Designing a minibinder against MraZ

The binder covers a mixed surface on the transcriptional regulator MraZ from Chloroflexota: exposed hydrophobic side chains on helices, neighboring loops, and an acidic cluster beside a tryptophan. All structures and binding effects described here are computed, and none has been measured.

Target sequence: MAYFLGRYEYALDARGRVPVPPRYREAMARGAVLSQGSPDPCLRVYTAESFEQQAPLYTSEPATKRAGRIARHAFFTRSFEVEVDRQGRILIPGPLRTYASLEANVIVIGAGEWLEIWAPEQLEAEMKIVDEELEHTLESMEPKQ

Starting binder, with 75 residues and three helices: SAELERLRAIERFRRMLRRLMVLVLRAGRRFGRPPEEIAEELQEAAERFWRRHGPPRSDEEERAAIRRILREVLS

Backbone model:
Amino acid sequence: MAYFLGRYEYALDARGRVPVPPRYREAMARGAVLSQGSPDPCLRVYTAESFEQQAPLYTSEPATKRAGRIARHAFFTRSFEVEVDRQGRILIPGPLRTYASLEANVIVIGAGEWLEIWAPEQLEAEMKIVDEELEHTLESMEPKQ
Amino acid sequence: SAELERLRAIERFRRMLRRLMVLVLRAGRRFGRPPEEIAEELQEAAERFWRRHGPPRSDEEERAAIRRILREVLS
């Protein structure tokens, strides 16, 4: 299983486009999906394959039930098919730029099964939380004081 | 209300798994094992967690699950 890795500092261009890291452009060329990263204040970029792999969590309840309709709306209506252009960029629609508080500088990270696009300050806050949980766990596993 | 709680729980589960993945993939080899192998074990452990307990229902449950899964996989 291939994972999305790394951290890439990019700029939005004047049209609101963000580069896809070069090593992932081929995987995204068959179709990419751009989505709100709820509950995180980021965007997620999936390949068509990785997007389909996420869907079962949201489609397990039938659409004839309210819970099933709510979950489907949260996942599918907040996601947009996007194309990687010839310069390797994707266009971020204005509502999604607002959702993730994206301005001139953005950070793209690999998050395993997808890429994420973050405002730098929001990513810093998230990484602080993640790093604190790792340190806490490692300390609890050591026999020392 | 119950329907919104289920959606929020699904989102917490995905966040939990993503936090586990980012943590392992960033830390590289500091765990003495290939990061990709650890990542697969974390994914399997998170899926077992879901089957037995369902998704975490609060931020506190999410943090506790992260710690438990990390301890289980990292020995």

Each trial edits the parent sequence, meaning the best design so far, and is compared with it. Edits always name binder residues.

Trial 1. What does I10E/M21A/Q43L/R71E do? In helix 1, I10 rests on target L57 and Y58, and M21 grazes target Y3 and A111. Q43 in helix 2 hydrogen-bonds to target E113, while R71 in helix 3 meets target S140 and M141.

Result: Predicted affinity decreases sharply, and the binder cannot be placed reliably. A charge against hydrophobic target L57 may be costly, but no edit can be singled out.

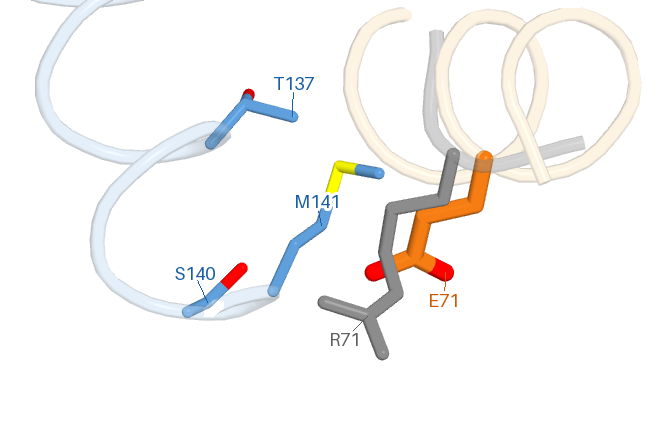
R71E near target T137, S140 and M141, with the old side chain gray, the new one orange and target residues blue. These views use one predicted model apiece and draw its polar contacts as dashes; the text counts only contacts that most of the models share.

Trial 2. How does R18H fare? R18, in helix 1, forms salt bridges with target D40, E116 and E126 and lies against target A111 and W114.

Result: The variant is a far poorer predicted binder, with no dependable placement. Histidine, shorter and mostly neutral, probably cannot satisfy the acidic cluster.

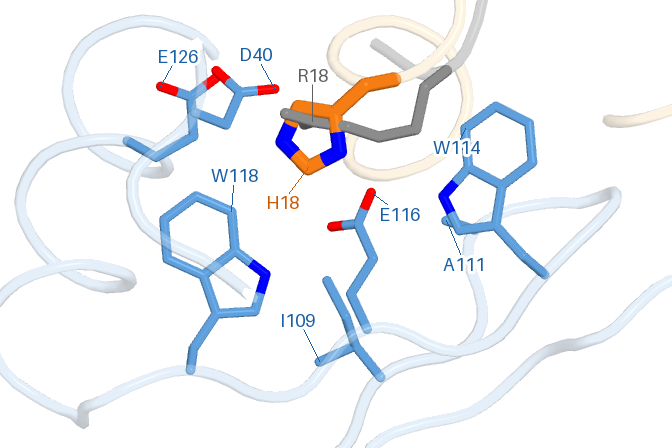
R18H among target D40, W114, E116 and E126.

Trial 3. What follows from R15Y? R15, a helical turn from R18, leans on target loop residues P39 and D40.

Result: It greatly underperforms in silico, leaving the binding geometry uncertain. This acidic loop may prefer a flexible, positive side chain to a rigid ring.

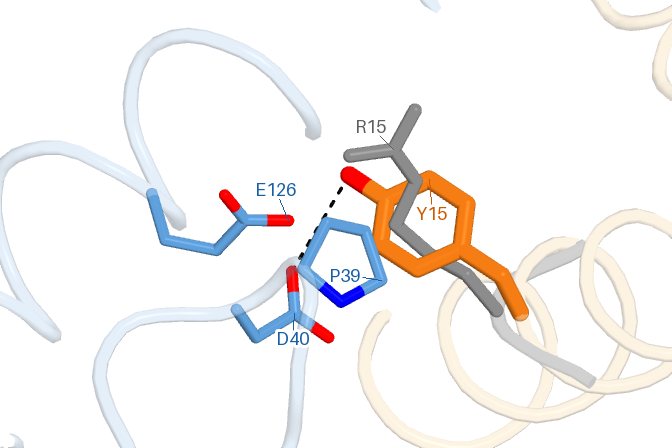
R15Y beside target P39, D40 and E126.

Trial 4. What happens with L7Q? L7, early in helix 1, nestles against target Y58 and A74.

Result: Predicted affinity decreases steeply. Q7 touches target I70 instead, and nearby binder residues lose packing against target S38, Q54 and L57. A polar amide probably seats the helix poorly on this hydrophobic patch.

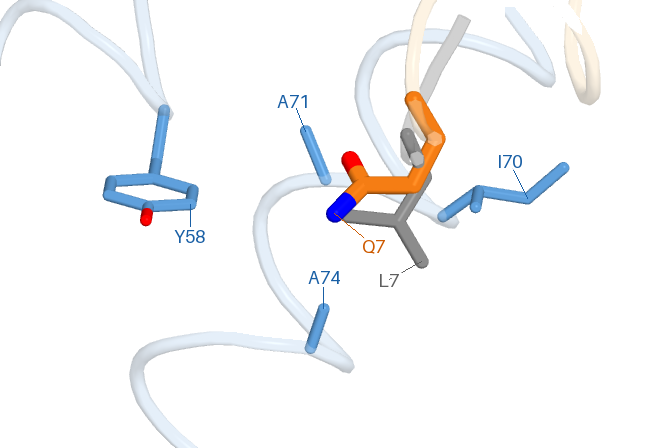
L7Q with target Y58, I70, A71 and A74.

Trial 5. How does R18M compare? It puts methionine where arginine pairs with target D40, E116 and E126.

Result: This is a much poorer predicted binder, without a credible docked position. Methionine is long but uncharged, suggesting that packing alone cannot replace the salt bridges.

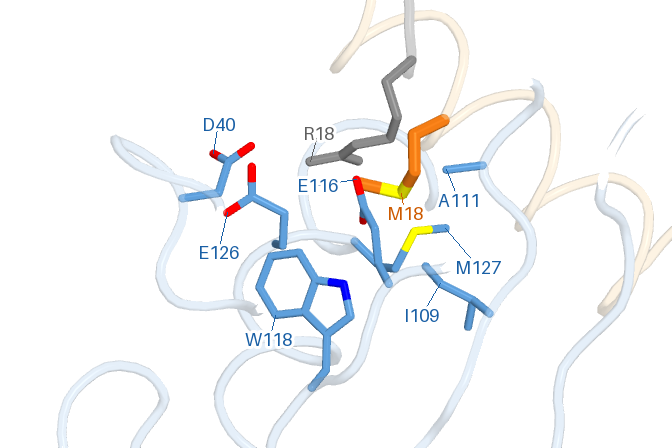
R18M among target D40, A111, E116 and E126.

Trial 6. What does L7F/R14Y/R18E/R71V do? R14, in helix 1, hydrogen-bonds to target Y46 and Y58. Binder L7 touches target Y58 and A74, R18 the acidic cluster, and R71 target S140 and M141.

Result: The combination underperforms badly in silico and yields no trustworthy complex. Repulsion between E18 and the target's acids is plausible, though the other edits may contribute.

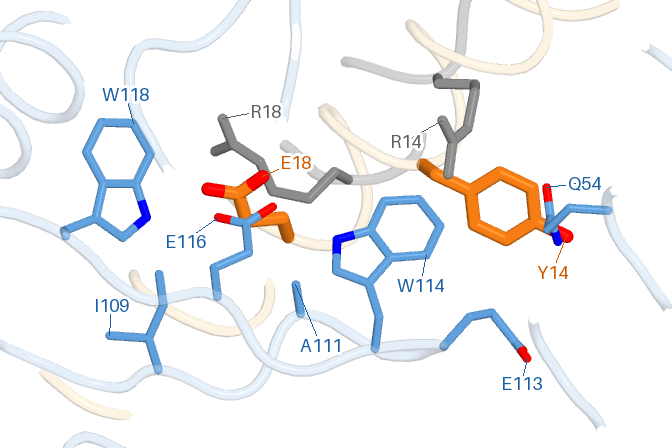
R18E and R14Y near target Q54, E113, W114 and E116.

Trial 7. What about R14Y alone? Besides its hydrogen bonds, R14 contacts target Q54, L57 and Y58 and sits near the like-charged target R44.

Result: Predicted affinity is about unchanged, so the parent sequence stays. Y14 lies against target L57, Y58 and W114. Ring packing and relief from repulsion may offset the lost hydrogen bonds.

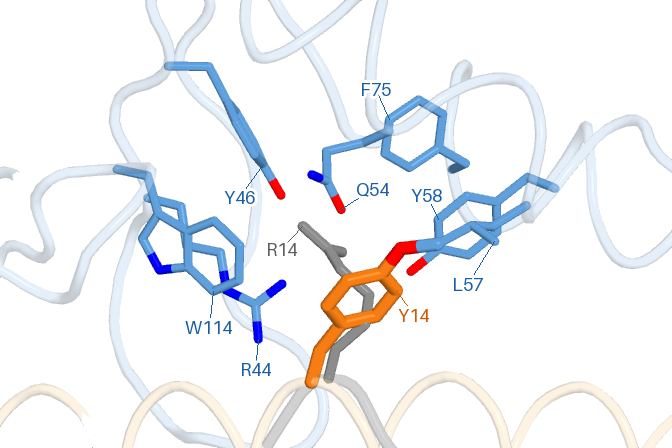
R14Y with target R44, Y46, L57, Y58 and W114.

Trial 8. How does A39L fare? A39, in helix 2, touches target Y3.

Result: Predicted affinity increases greatly, and A39L joins the parent sequence. L39 still meets target Y3, and its larger hydrophobic side chain probably covers the ring more fully. Elsewhere some contacts fade, while binder R19 and R30 gain target I129 and L138, respectively.

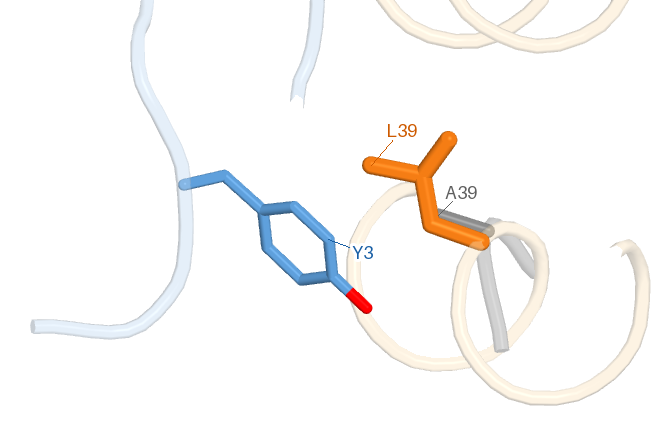
A39L beside target Y3.

Trial 9. What comes of R6D/A27R/L39V/R67K? In helix 1, R6 engages target S60 and E61, and A27 skims target L134. L39 covers target Y3, while R67 in helix 3 pairs with target E133 and touches H136.

Result: The variant is a far poorer predicted binder. D6 has no lasting contact, R27 reaches target L138, V39 keeps target Y3, and K67 shifts to target T137. Lost polar interactions and a smaller residue at 39 could each matter.

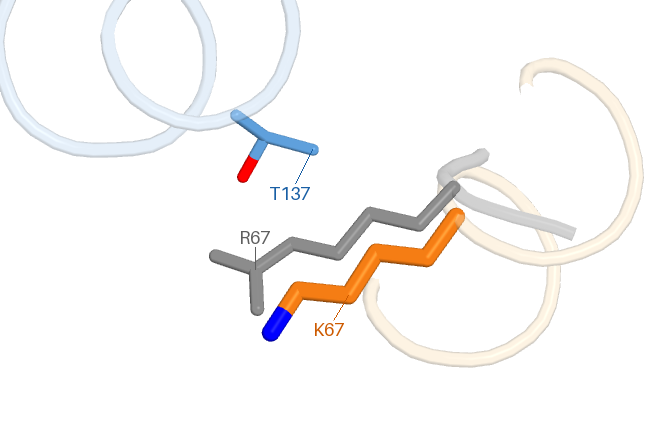
R67K beside target T137.

Trial 10. What does E11A do? E11, in helix 1, hydrogen-bonds to target S38, touches target P39 and forms a salt bridge with target R78.

Result: It underperforms in silico. A11 only brushes target S38 and P39, so losing the carboxylate's polar interactions is the likely cost.

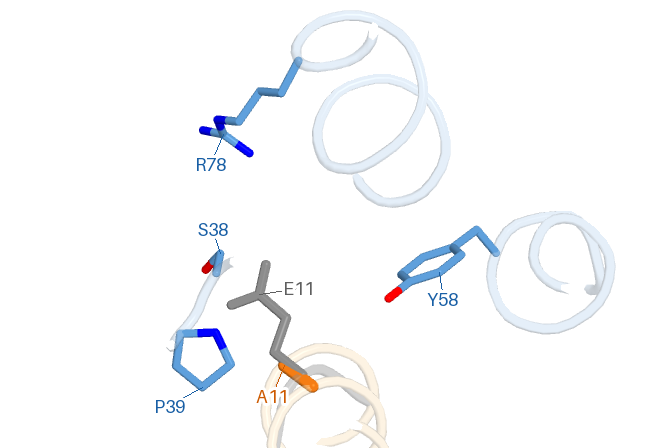
E11A with target S38, P39, Y58 and R78.

Trial 11. How does R14T/E36A compare? R14 still bonds to target Y46 and Y58 close to target R44, while E36 in helix 2 has only glancing contact with target Y3.

Result: The pair outperforms the parent sequence in silico and is carried forward. T14 hydrogen-bonds to target R44, and A36 has no persistent partner. Trading repulsion for a hydrogen bond may help. Removing the charge with R14Y brings no gain, however, and E36A is not tested separately.

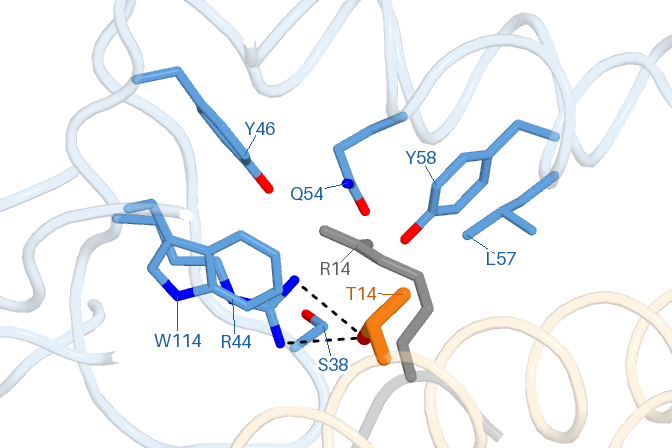
R14T near target R44, Y46, Y58 and W114.

Trial 12. What happens with M21T/L23M? In helix 1, M21 now rests on target G112 and E113, and L23 on target E133 and L134.

Result: Predicted affinity holds roughly level, and the parent sequence is retained. M23 keeps the same partners, as might be expected of a similar side chain. T21 only grazes the target loop, and binder Q43 loses its bond to target E113, suggesting that these contacts are dispensable or compensated.

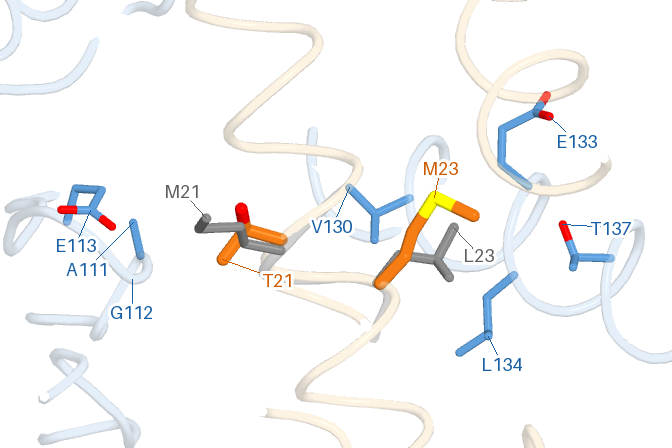
L23M and M21T with target G112, E113, E133 and L134.

Trial 13. What does R6F/T14F/M21N/L39A do? R6 bonds to target S60 and E61, and T14 to target R44. M21 touches target G112 and E113, and L39 target Y3.

Result: Predicted affinity decreases greatly. F6 touches target E61 and F14 meets target Q54, L57 and Y58, without the former polar bonds. N21 keeps target G112, and A39 target Y3. Undoing A39L probably contributes, although its share is unknown.

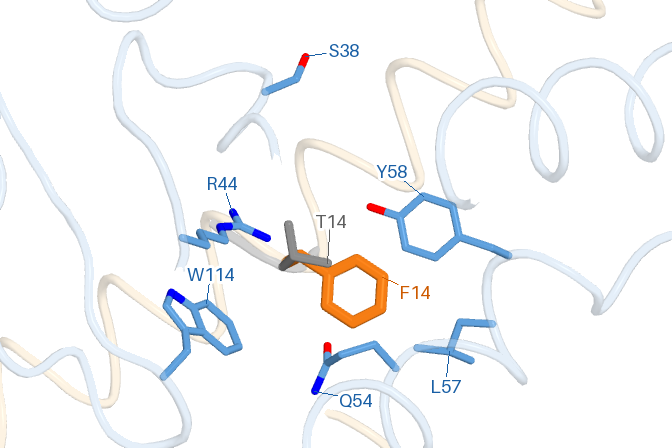
T14F among target R44, Q54, L57 and Y58.

Trial 14. How does L25E fare? L25, late in helix 1, sits against target L5.

Result: It underperforms by a wide margin in silico. E25 leaves target L5 and scarcely reaches target G6. A carboxylate is probably a poor substitute in this leucine-to-leucine contact.

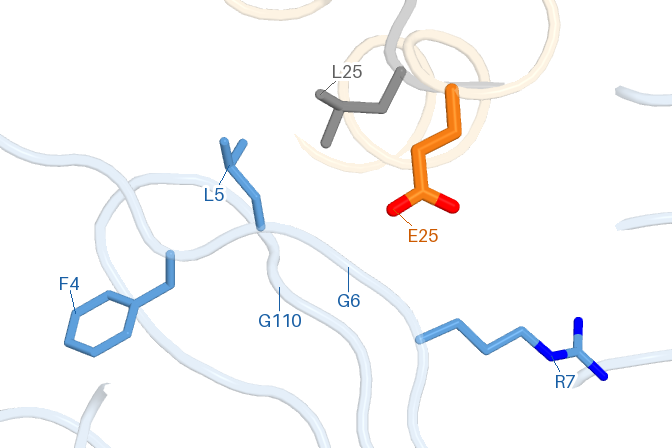
L25E near target L5, G6 and G110.

Trial 15. What follows from E11D/M21T/E40R/Q43R? E11 contacts target S38, P39 and R78, and M21 target G112 and E113. In helix 2, E40 brushes target M1 and Y3, while Q43 hydrogen-bonds to target Y3 and E113.

Result: This is a better predicted binder and becomes the parent sequence. D11 keeps the salt bridge to target R78 and hydrogen-bonds to target S38 and Y58. R43 forms a salt bridge with target E113, while T21 makes little contact and R40 none that lasts. The shorter acid and the new charge pair are plausible contributors, but neither is isolated.

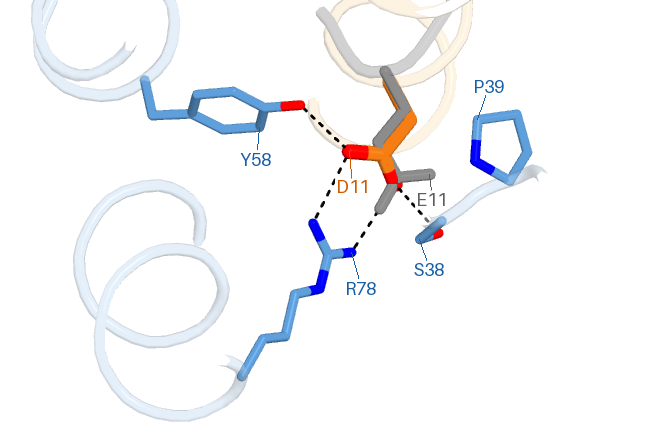
E11D with target S38, P39, Y58 and R78.

Trial 16. What does D11Y/L25N do? D11 bonds to target S38, Y58 and R78, and L25 leans on target L5.

Result: Predicted affinity decreases sharply. Y11 touches target S38 and P39 but loses the polar network. N25 stays against target L5 and hydrogen-bonds to the backbone of target G110, apparently too little to repay the loss of an acid and a hydrophobic side chain.

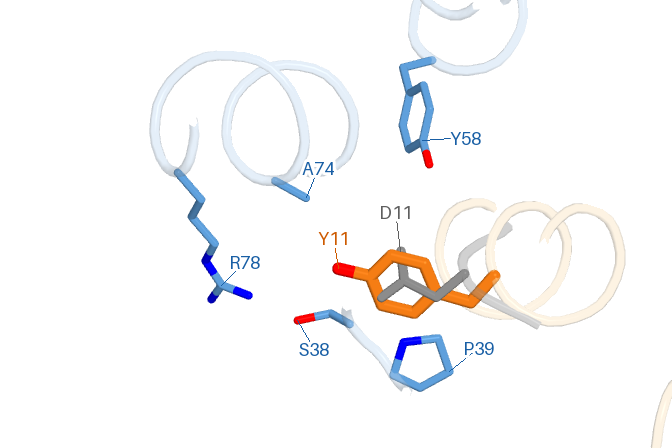
D11Y with target S38, P39, Y58 and R78.

Trial 17. How does S1W/R6Y/I10M/R15M compare? S1, at the binder's tip, skims target R66. R6 bonds to target S60 and E61, I10 rests on target L57 and Y58, and R15 on target P39 and D40.

Result: The variant is a much poorer predicted binder. W1 finds no stable partner, Y6 moves to target A71, and both methionines keep their predecessors' contacts. Losing positive charges near target E61 and D40 may explain the drop, though the edits cannot be separated.

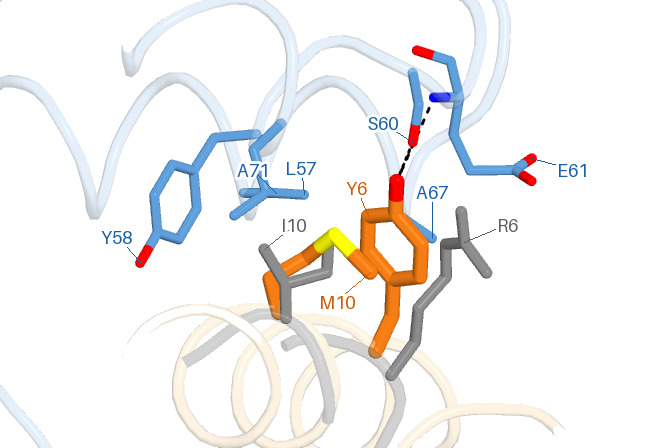
R6Y and I10M near target L57, Y58, S60, E61 and A71.

The best design overall comes from trial 15 and carries E11D/R14T/M21T/E36A/A39L/E40R/Q43R. It is a far better predicted binder than the start, with a confidently modelled interface.

Final sequence: SAELERLRAIDRFTRMLRRLTVLVLRAGRRFGRPPAEILRELREAAERFWRRHGPPRSDEEERAAIRRILREVLS

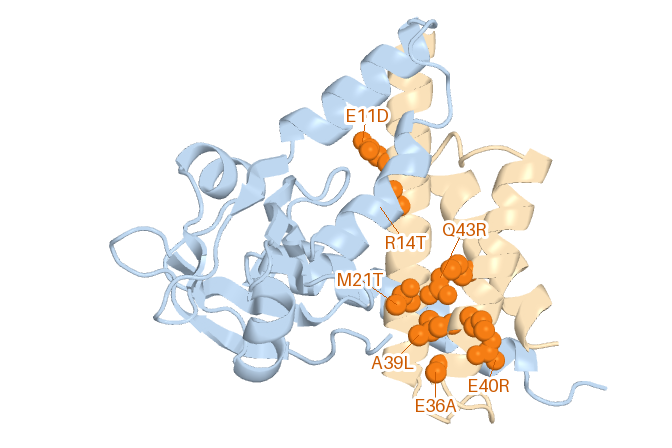
The whole final complex, with the target pale blue, the binder pale orange and side chains that differ from the start as orange spheres.

The predictions favor a binder whose first helix matches the target's alternating charged and hydrophobic patches. They favor arginine at 18 for target D40, E116 and E126, arginine at 15 beside target D40, and an acid at 11 for target S38 and R78. Leucines suit position 7 against target Y58, position 25 against target L5 and, in helix 2, position 39 against target Y3.

With less certainty, because the evidence comes from combined edits, they favor aspartate as the acid at 11, threonine at 14 near target R44 and Y58, and arginines at 6 and 43 facing target E61 and E113. They disfavor replacing R18, putting tyrosine at 15, removing the acid at 11, shrinking L39 to alanine, and placing polar side chains at 7 or 25.